# Reading a minibinder's interface with a four-helix bundle, substitution by substitution

The surface covered by this binder combines a hydrophobic patch, a stretch rich in arginine and lysine, and a C-terminal tail. It belongs to a four-helix bundle protein from an unclassified member of the Acidobacteriota, and the sequence used may be a single domain of that protein. The binder is an 85-residue miniprotein.

Target sequence: MTQTGSFRDLKVWQQAMGLVDDVYRATSHFPADERFGLTAQIRRAAVSIPSNIGEGRRRKRQRAYVHYLDIALGSQGEVEVQLEVALRLGFLSQQDYERLADRTAEVGKMLNGLIESMQPYDN

Starting binder sequence: MIKNLNLTPKEQELLEDLEDFDEYLDGFVRKVKENGSDEVDEEAKFIFKEQFEEYAEDPDIQEFIKKYPEVKELFEKIKKIIKKI

A model of the two together, with the target as the first chain:
Amino acid sequence: MTQTGSFRDLKVWQQAMGLVDDVYRATSHFPADERFGLTAQIRRAAVSIPSNIGEGRRRKRQRAYVHYLDIALGSQGEVEVQLEVALRLGFLSQQDYERLADRTAEVGKMLNGLIESMQPYDN
Amino acid sequence: MIKNLNLTPKEQELLEDLEDFDEYLDGFVRKVKENGSDEVDEEAKFIFKEQFEEYAEDPDIQEFIKKYPEVKELFEKIKKIIKKI
């Protein structure tokens, strides 16, 4: 299988994909009543992170790419909140929450750094 | 900024693409120069290099460069920077 290799070689994308895996595994144990509620919401937000990183990579203009990274960062923030909601409602153990939150925060740190690295230099 | 060219709408778009790339690349180089390079900067470098390769292989860009020496000069400036990072 030939890969483009471009966005798939990015560490931030790989970490975001790993986060998606973890979110799907953790939410598979959420109450059935949340199937179209919190479960769907957090899975959508998690998938949006690597999706926007990949979409931005295909854009011709760098300002458009930075914009898609910023959208991904917004989705990362949604996951942060939704994980805390899940903890407060008892859907996640403290241990699972901490692991997922740490992974989510690392993705956010990487996105912030990449956005800052790629912004125009303006005094 | 490249001036005094009577560009078609397509050529104007290509020029804007190159100038946008140059502006963002310049920002990256200045920030790395001031702050040093880390792992995130290596990812940004990878992105800039990959995007430049797409420009270099784009037939419309290559035709545009051949037509206007000013655009070729901009492209060659970017190419030199890309090779250094």

On the target, Leu10, Tyr65, Leu114 and Met118 form the hydrophobic patch, with Lys11 at its edge. The basic stretch runs from Arg57 to Arg63, and the tail includes Pro120 and Tyr121. The binder meets these features with its first two helices and the loop between them.

All structures and binding effects here are model predictions, so experiments could tell a different story. Each variant is built on the best design so far, called the baseline, and is compared with it.

## 1. I47V

Predicted affinity is lower with I47V, so the starting design remains the baseline. Ile47, on the binder's second helix, rests against the target's Leu10, Tyr65, Leu114 and Met118. Valine is one carbon shorter and keeps Tyr65 and Met118 but loses both leucines. The likely cost is an underfilled hydrophobic patch.

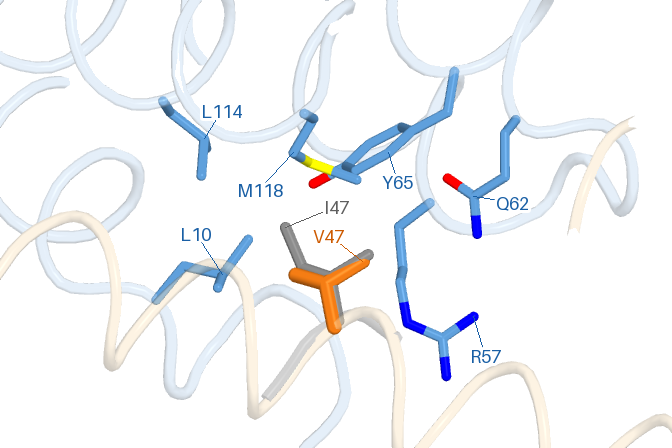
I47V beside the target's Leu10, Tyr65, Leu114 and Met118, with the old side chain in gray, the new one in orange and target residues in blue. Dashes in these pictures mark polar contacts in a single prediction; the description keeps to bonds found in a majority of the models.

## 2. I47F

With I47F, the modelled interface deteriorates and Ile47 stays. The binder can no longer be placed reliably, so there are no new contacts to read. A rigid aromatic ring may fit poorly where isoleucine sits. Together with the valine result, this suggests that shape matters here as well as hydrophobicity.

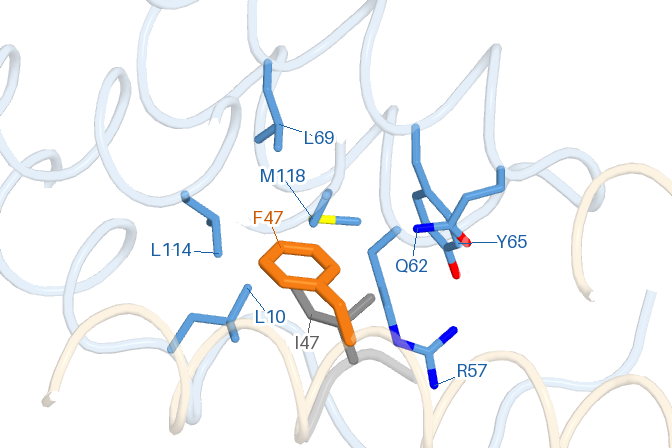
I47F among the target's Leu10, Tyr65, Leu69, Leu114 and Met118.

## 3. E43R/I47M

E43R/I47M gives much lower predicted affinity and is set aside. In the baseline, the binder's Glu43 lies against the target's Leu10 and Lys11 and hydrogen-bonds to the backbone of Lys11 and Val12. Arginine cannot accept such bonds and would bring positive charge toward Lys11, while methionine replaces the branched Ile47 with a flexible chain. Either could be responsible, and the variant's binding mode is too uncertain to inspect.

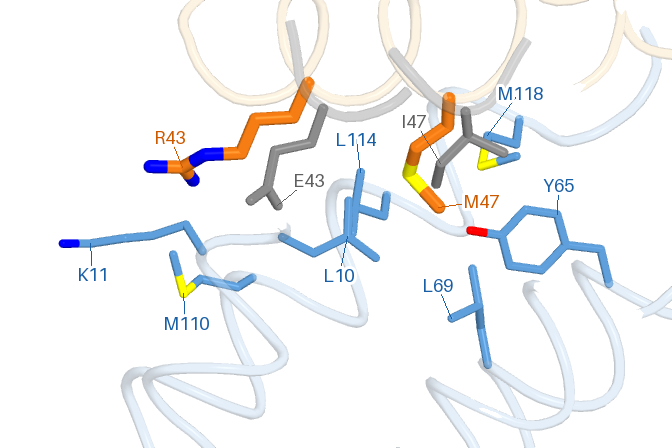
E43R/I47M near the target's Leu10, Lys11, Tyr65, Leu114 and Met118.

## 4. Q51K

Under Q51K, the modelled interface improves greatly, and this variant becomes the baseline. Gln51, on the binder's second helix, hydrogen-bonds to the backbone of the target's Lys60, whereas lysine bonds to the backbone of Arg59. Its long chain and charged amine may suit a backbone carbonyl in this loop. It also sits near the like-charged target Arg57, however, so the contacts do not fully explain so large a gain.

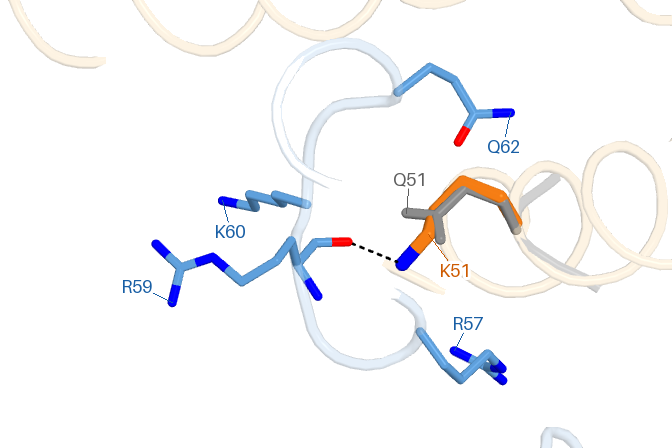
Q51K beside the target's Arg57, Arg59, Lys60 and Gln62.

## 5. Y24I/E43D/A44M

The variant Y24I/E43D/A44M has lower predicted affinity and is not kept. Tyr24, on the binder's first helix, spans the target's Gln62, Arg63, Val66, Gln119 and Pro120, while isoleucine touches only Met118. Binder Asp43 preserves the glutamate's contacts, and Met44 adds the target's Leu114 and Ser117 to alanine's contact with Met118.

Losing the broad aromatic surface is a plausible cause, though no substitution is isolated. The binder's Asp20 and Asp41 also lose hydrogen bonds to the target.

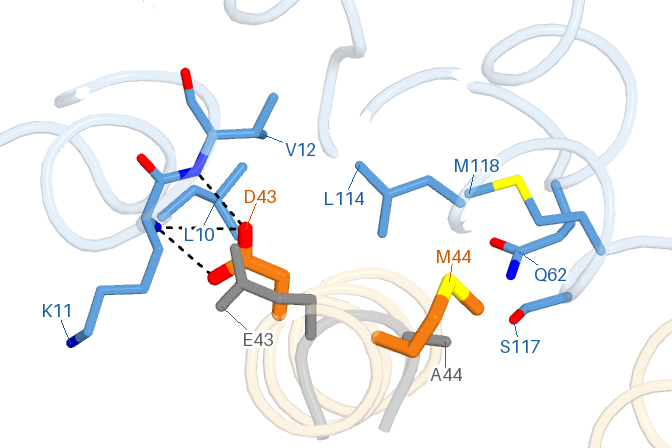
The E43D and A44M substitutions near the target's Leu10, Lys11, Val12, Leu114, Ser117 and Met118.

## 6. K31R/K45P/F46D

Predicted affinity is higher for K31R/K45P/F46D, and all three substitutions enter the baseline. Lys31, on the binder's first helix, hydrogen-bonds to the backbone of the target's Glu116 and Gln119. Arginine extends this network to Ser117 and Pro120 and leans on Glu116 and Tyr121. Its guanidinium group plausibly suits the carbonyls exposed where the target's helix ends.

Binder position 45 has no lasting target contact as either lysine or proline, and Asp46 gives up the phenylalanine's contact with the target's Asp9. Nearby, binder Glu42 gains a salt bridge to target Lys11. The credit belongs to the set as a whole.

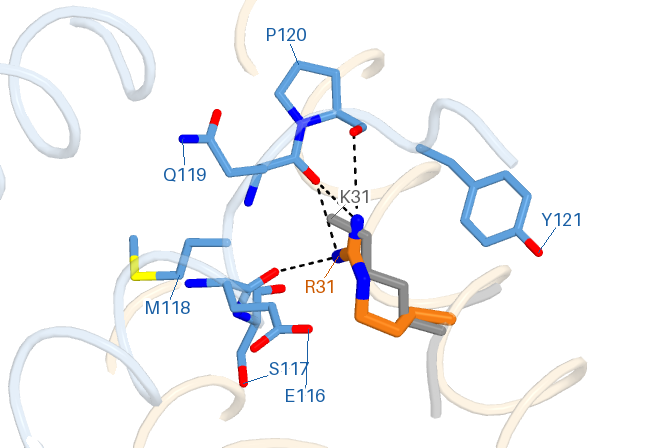
K31R against the target segment from Glu116 to Tyr121.

## 7. E23P

E23P makes the modelled interface deteriorate sharply, and the baseline stands. The binder's Glu23 lies against the target's Pro120; proline instead forms a backbone-to-backbone hydrogen bond with Tyr121. Proline lacks the amide hydrogen that a helix needs, so it probably distorts the binder's first helix. Consistent with that, Asp17, Asp20 and Phe21 on that helix lose contacts with the target's Lys60, Arg63 and Gln62, respectively.

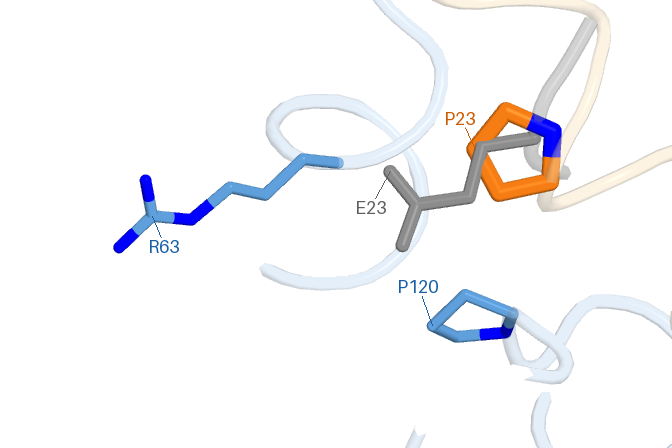
E23P beside the target's Arg63 and Pro120.

## 8. E43R/K49E/E50L

For E43R/K49E/E50L, predicted affinity is far lower, and nothing is carried forward. Binder Arg43 loses the glutamate's packing and backbone hydrogen bond and places its positive charge near the target's Lys11. The salt bridge from binder Glu42 to that lysine also disappears, so repulsion is a reasonable suspect.

Binder position 49 stays off the target before and after. Leu50 settles against the target's Gly5 and Arg57, where glutamate only grazes Ser6 and Arg57, but it removes an acid from a basic neighborhood.

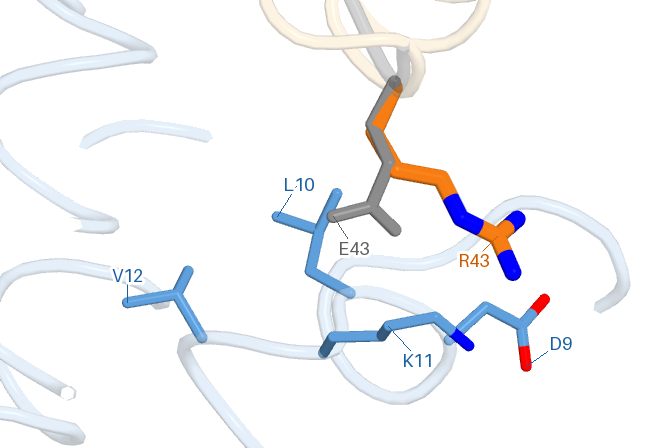
E43R near the target's Asp9, Leu10, Lys11 and Val12.

## 9. K49E

K49E alone leaves predicted affinity essentially unchanged, and the baseline keeps Lys49. Neither side chain engages the target consistently, which probably explains why reversing the charge matters so little. The loss in variant 8 therefore more likely comes from E43R, E50L or both.

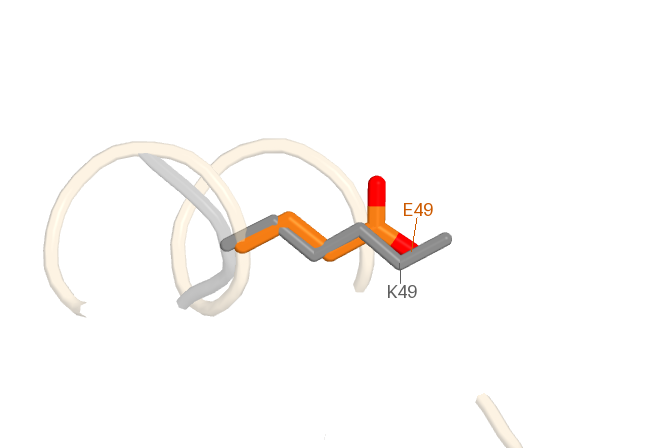
K49E, with no target residue near enough to be drawn.

## 10. I47R/E50L/Y55R

The modelled interface deteriorates severely with I47R/E50L/Y55R, which is discarded. No dependable bound arrangement emerges, so only the old contacts offer clues. Binder Arg47 would put a charge into the hydrophobic patch, and Leu50 removes an acid near the target's Arg57. Arg55 replaces a tyrosine that lies along the target's Lys60 and bonds to its backbone. Each is a possible liability.

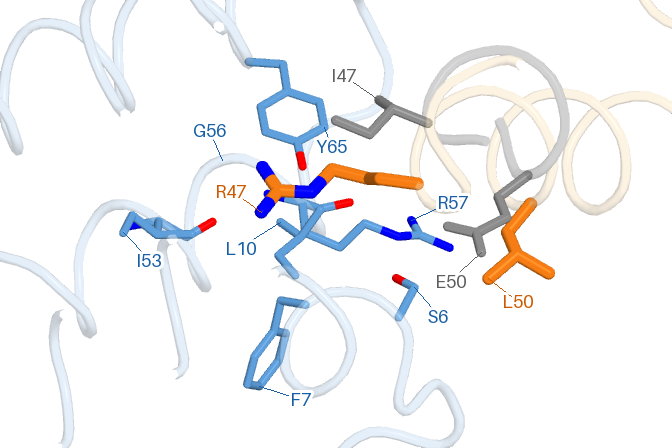
I47R and E50L, laid onto the baseline's pose, near the target's Ser6, Leu10, Arg57 and Tyr65.

## 11. D20Y/E34V/D41L

D20Y/E34V/D41L yields much lower predicted affinity and is dropped. In the baseline, the binder's Asp20 hydrogen-bonds to the backbone of the target's Gln62 and Arg63, and Glu34 touches Tyr121. Asp41, in the binder's loop, contacts target Leu114 and bonds through its own backbone to Ser117.

The variant's position on the target is unresolved. Trading three acids for uncharged, mostly hydrophobic side chains may both break specific bonds and weaken attraction to the basic surface.

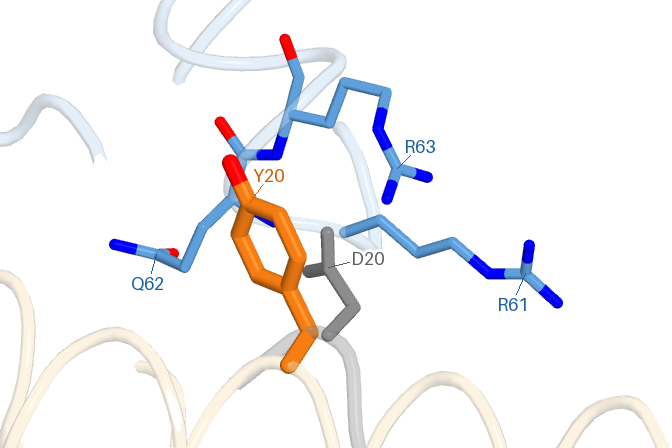
D20Y, laid onto the baseline's pose, beside the target's Arg61, Gln62 and Arg63.

## 12. E16D/R31M/E43R

With E16D/R31M/E43R, the modelled interface deteriorates markedly, leaving the baseline in place. The binder's Glu16 forms a salt bridge with the target's Arg61, which the shorter aspartate might struggle to reach. Methionine cannot reproduce binder Arg31's hydrogen bonds to the target backbone, and Arg43 again replaces the acid beside target Lys11. With no trustworthy complex to examine, these remain possibilities.

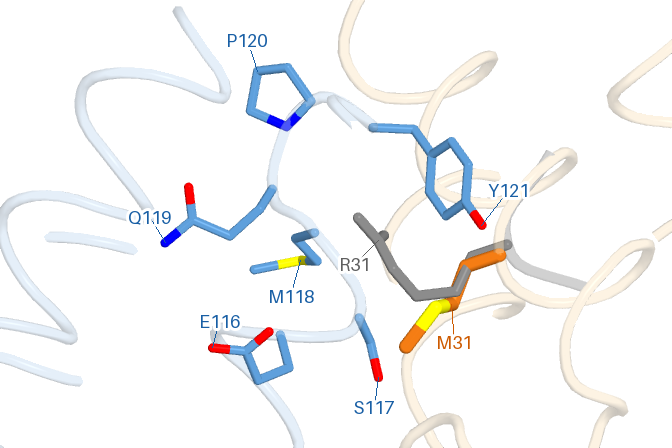
R31M beside the target segment from Glu116 to Tyr121.

## 13. E34K

Predicted affinity holds about steady with E34K, and Glu34 is retained. At this position on the binder's first helix, both side chains lie against the target's Tyr121, and lysine adds a hydrogen bond to it. The extra bond brings no evident benefit, perhaps because water competes for it at the interface's edge.

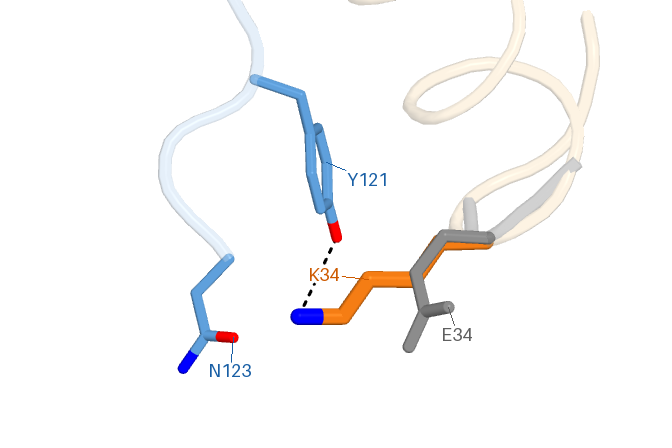
E34K near the target's Tyr121 and Asn123.

## 14. E23V/D41I/F48S

E23V/D41I/F48S shows far lower predicted affinity and is not adopted. The model cannot settle on a placement for it. Serine removes the ring that the binder's Phe48 sets against the target's Gln62 and Met118, probably leaving a gap. Binder Val23, replacing the glutamate by target Pro120, is less favorable in a helix, and Ile41 may reshape the binder loop beside target Leu114 and Ser117. Their effects cannot be separated.

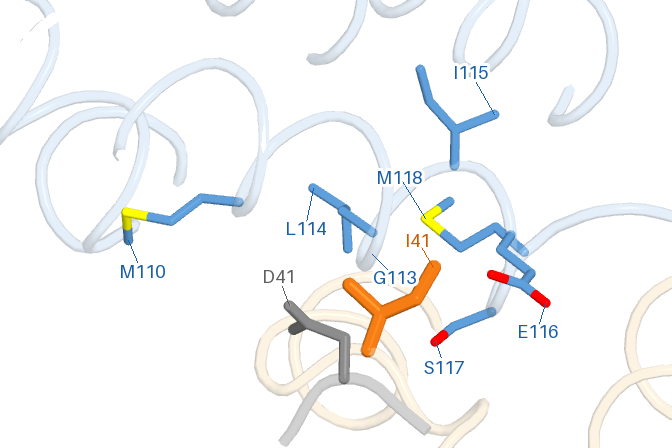
D41I, laid onto the baseline's pose, near the target's Gly113, Leu114 and Ser117.

## 15. G27Q/E43N/I47F

Combining G27Q/E43N/I47F makes the modelled interface deteriorate heavily, so the baseline is unchanged and the variant's binding mode is uncertain. The binder's Gly27 just brushes the target's Gln119, Pro120 and Tyr121, where glutamine might crowd the tail. Asn43 removes the negative charge beside target Lys11. I47F is unfavorable on its own in variant 2, so it probably contributes here too.

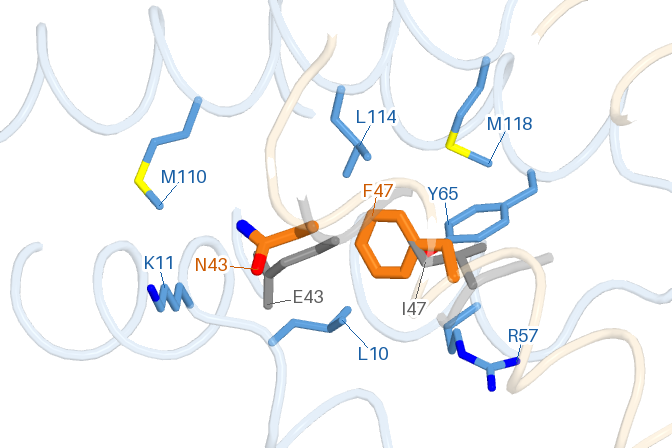
E43N and I47F near the target's Leu10, Lys11, Tyr65, Leu114 and Met118.

## 16. V29I

V29I makes no appreciable difference to predicted affinity and is left out. Position 29, on the binder's first helix, has no persistent target contact with either residue. Elsewhere, binder Lys51 picks up a contact with the target's Lys60, without evident consequence.

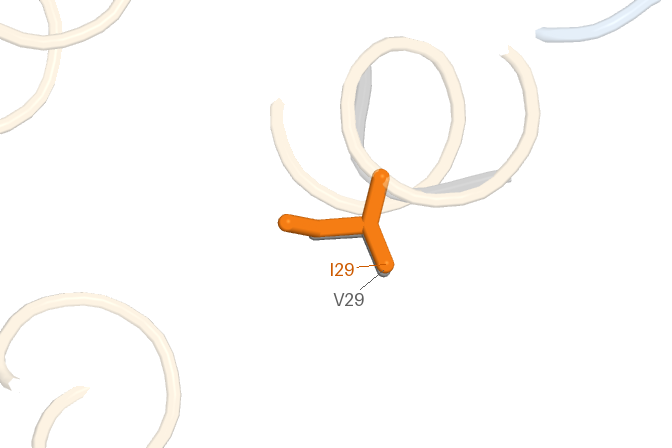
V29I, with no target residue close enough to appear.

## 17. D17Y/E54D

The modelled interface improves with D17Y/E54D, which becomes the baseline. Asp17, on the binder's first helix, forms salt bridges with the target's Lys60 and Arg61. Tyrosine gives these up and lies against both residues, whose long chains and positive ends can suit an aromatic ring. Binder Asp54 keeps the glutamate's salt bridge to target Arg57.

The binder's Ala44 and Glu50 also gain packing with the target's Met118 and Arg57, respectively. The gain could come from either substitution or both.

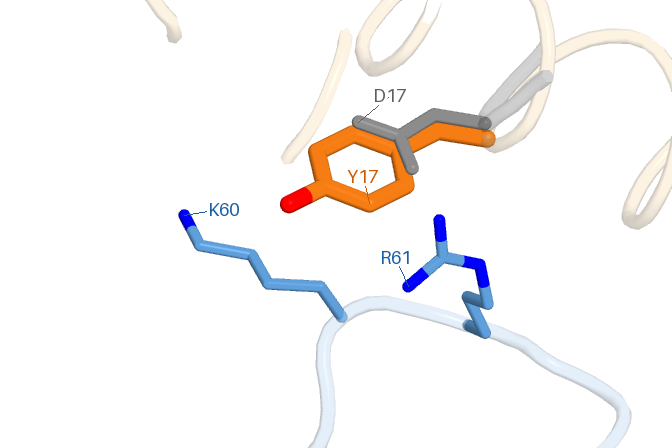
D17Y beside the target's Lys60 and Arg61.

## 18. V29I/K33E/K49E

For V29I/K33E/K49E, predicted affinity stays about level, and the baseline is kept. None of these binder positions holds a contact with the target before or after. As in variants 9 and 16, changes away from the interface seem to matter little.

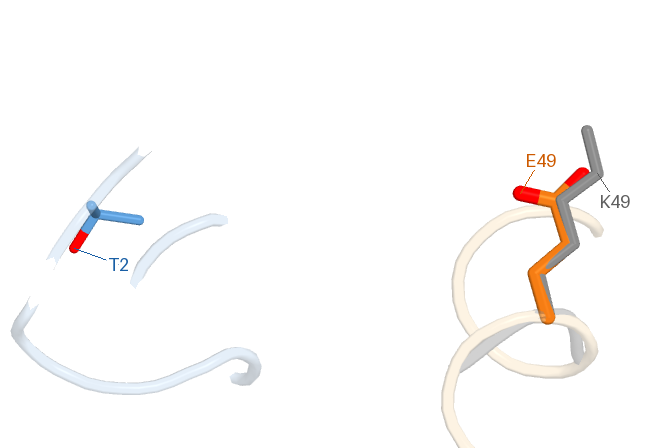
K49E with the target's Thr2.

## The resulting design

The best design overall is variant 17, carrying D17Y/K31R/K45P/F46D/Q51K/E54D. Its predicted affinity is much higher than that of the starting design, and its interface is modelled with confidence.

Final binder sequence: MIKNLNLTPKEQELLEYLEDFDEYLDGFVRRVKENGSDEVDEEAPDIFKEKFEDYAEDPDIQEFIKKYPEVKELFEKIKKIIKKI

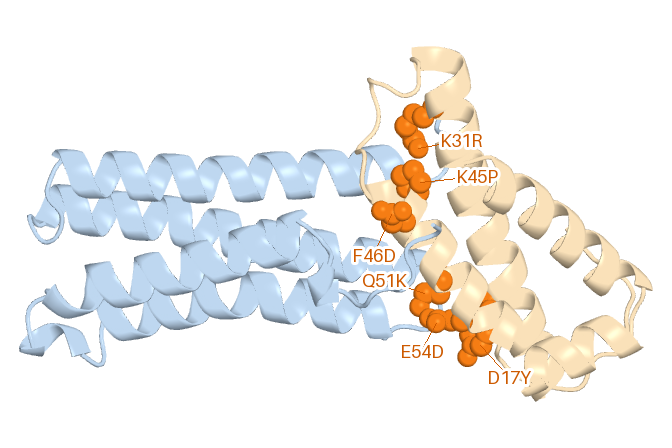
The final complex, with the target in pale blue, the binder in pale orange and the side chains that differ from the start as orange spheres.

## What this target wants from a binder

At the target's hydrophobic patch, the predictions favor isoleucine at binder position 47 over both smaller valine and bulkier phenylalanine. They also support keeping the binder's aromatic Tyr24 and Phe48 near target Gln62, although those positions change only in combinations.

The modelled interface also relies on the target's backbone. Binder Lys51 reaches it at Arg57 and Arg59 and gives the clearest single-substitution gain. Binder Arg31 reaches it around Glu116 to Gln119, while the acidic Asp20 and Glu43 do so at Gln62 and Arg63, and at Lys11, respectively.

Around the target's basic side chains, the favored design keeps acids at binder positions 16, 42, 50 and 54 and sets Tyr17 against target Lys60 and Arg61. Simple charge matching is thus an incomplete guide, as Lys51 also shows.

The predictions argue against proline at binder position 23, within the first helix. They also discourage arginine at position 43, charge at position 47 and stripping several interface acids at once, though that evidence comes from combined substitutions. Binder positions 29, 33, 34 and 49 tolerate the substitutions that leave predicted affinity level, and appear to offer little to gain.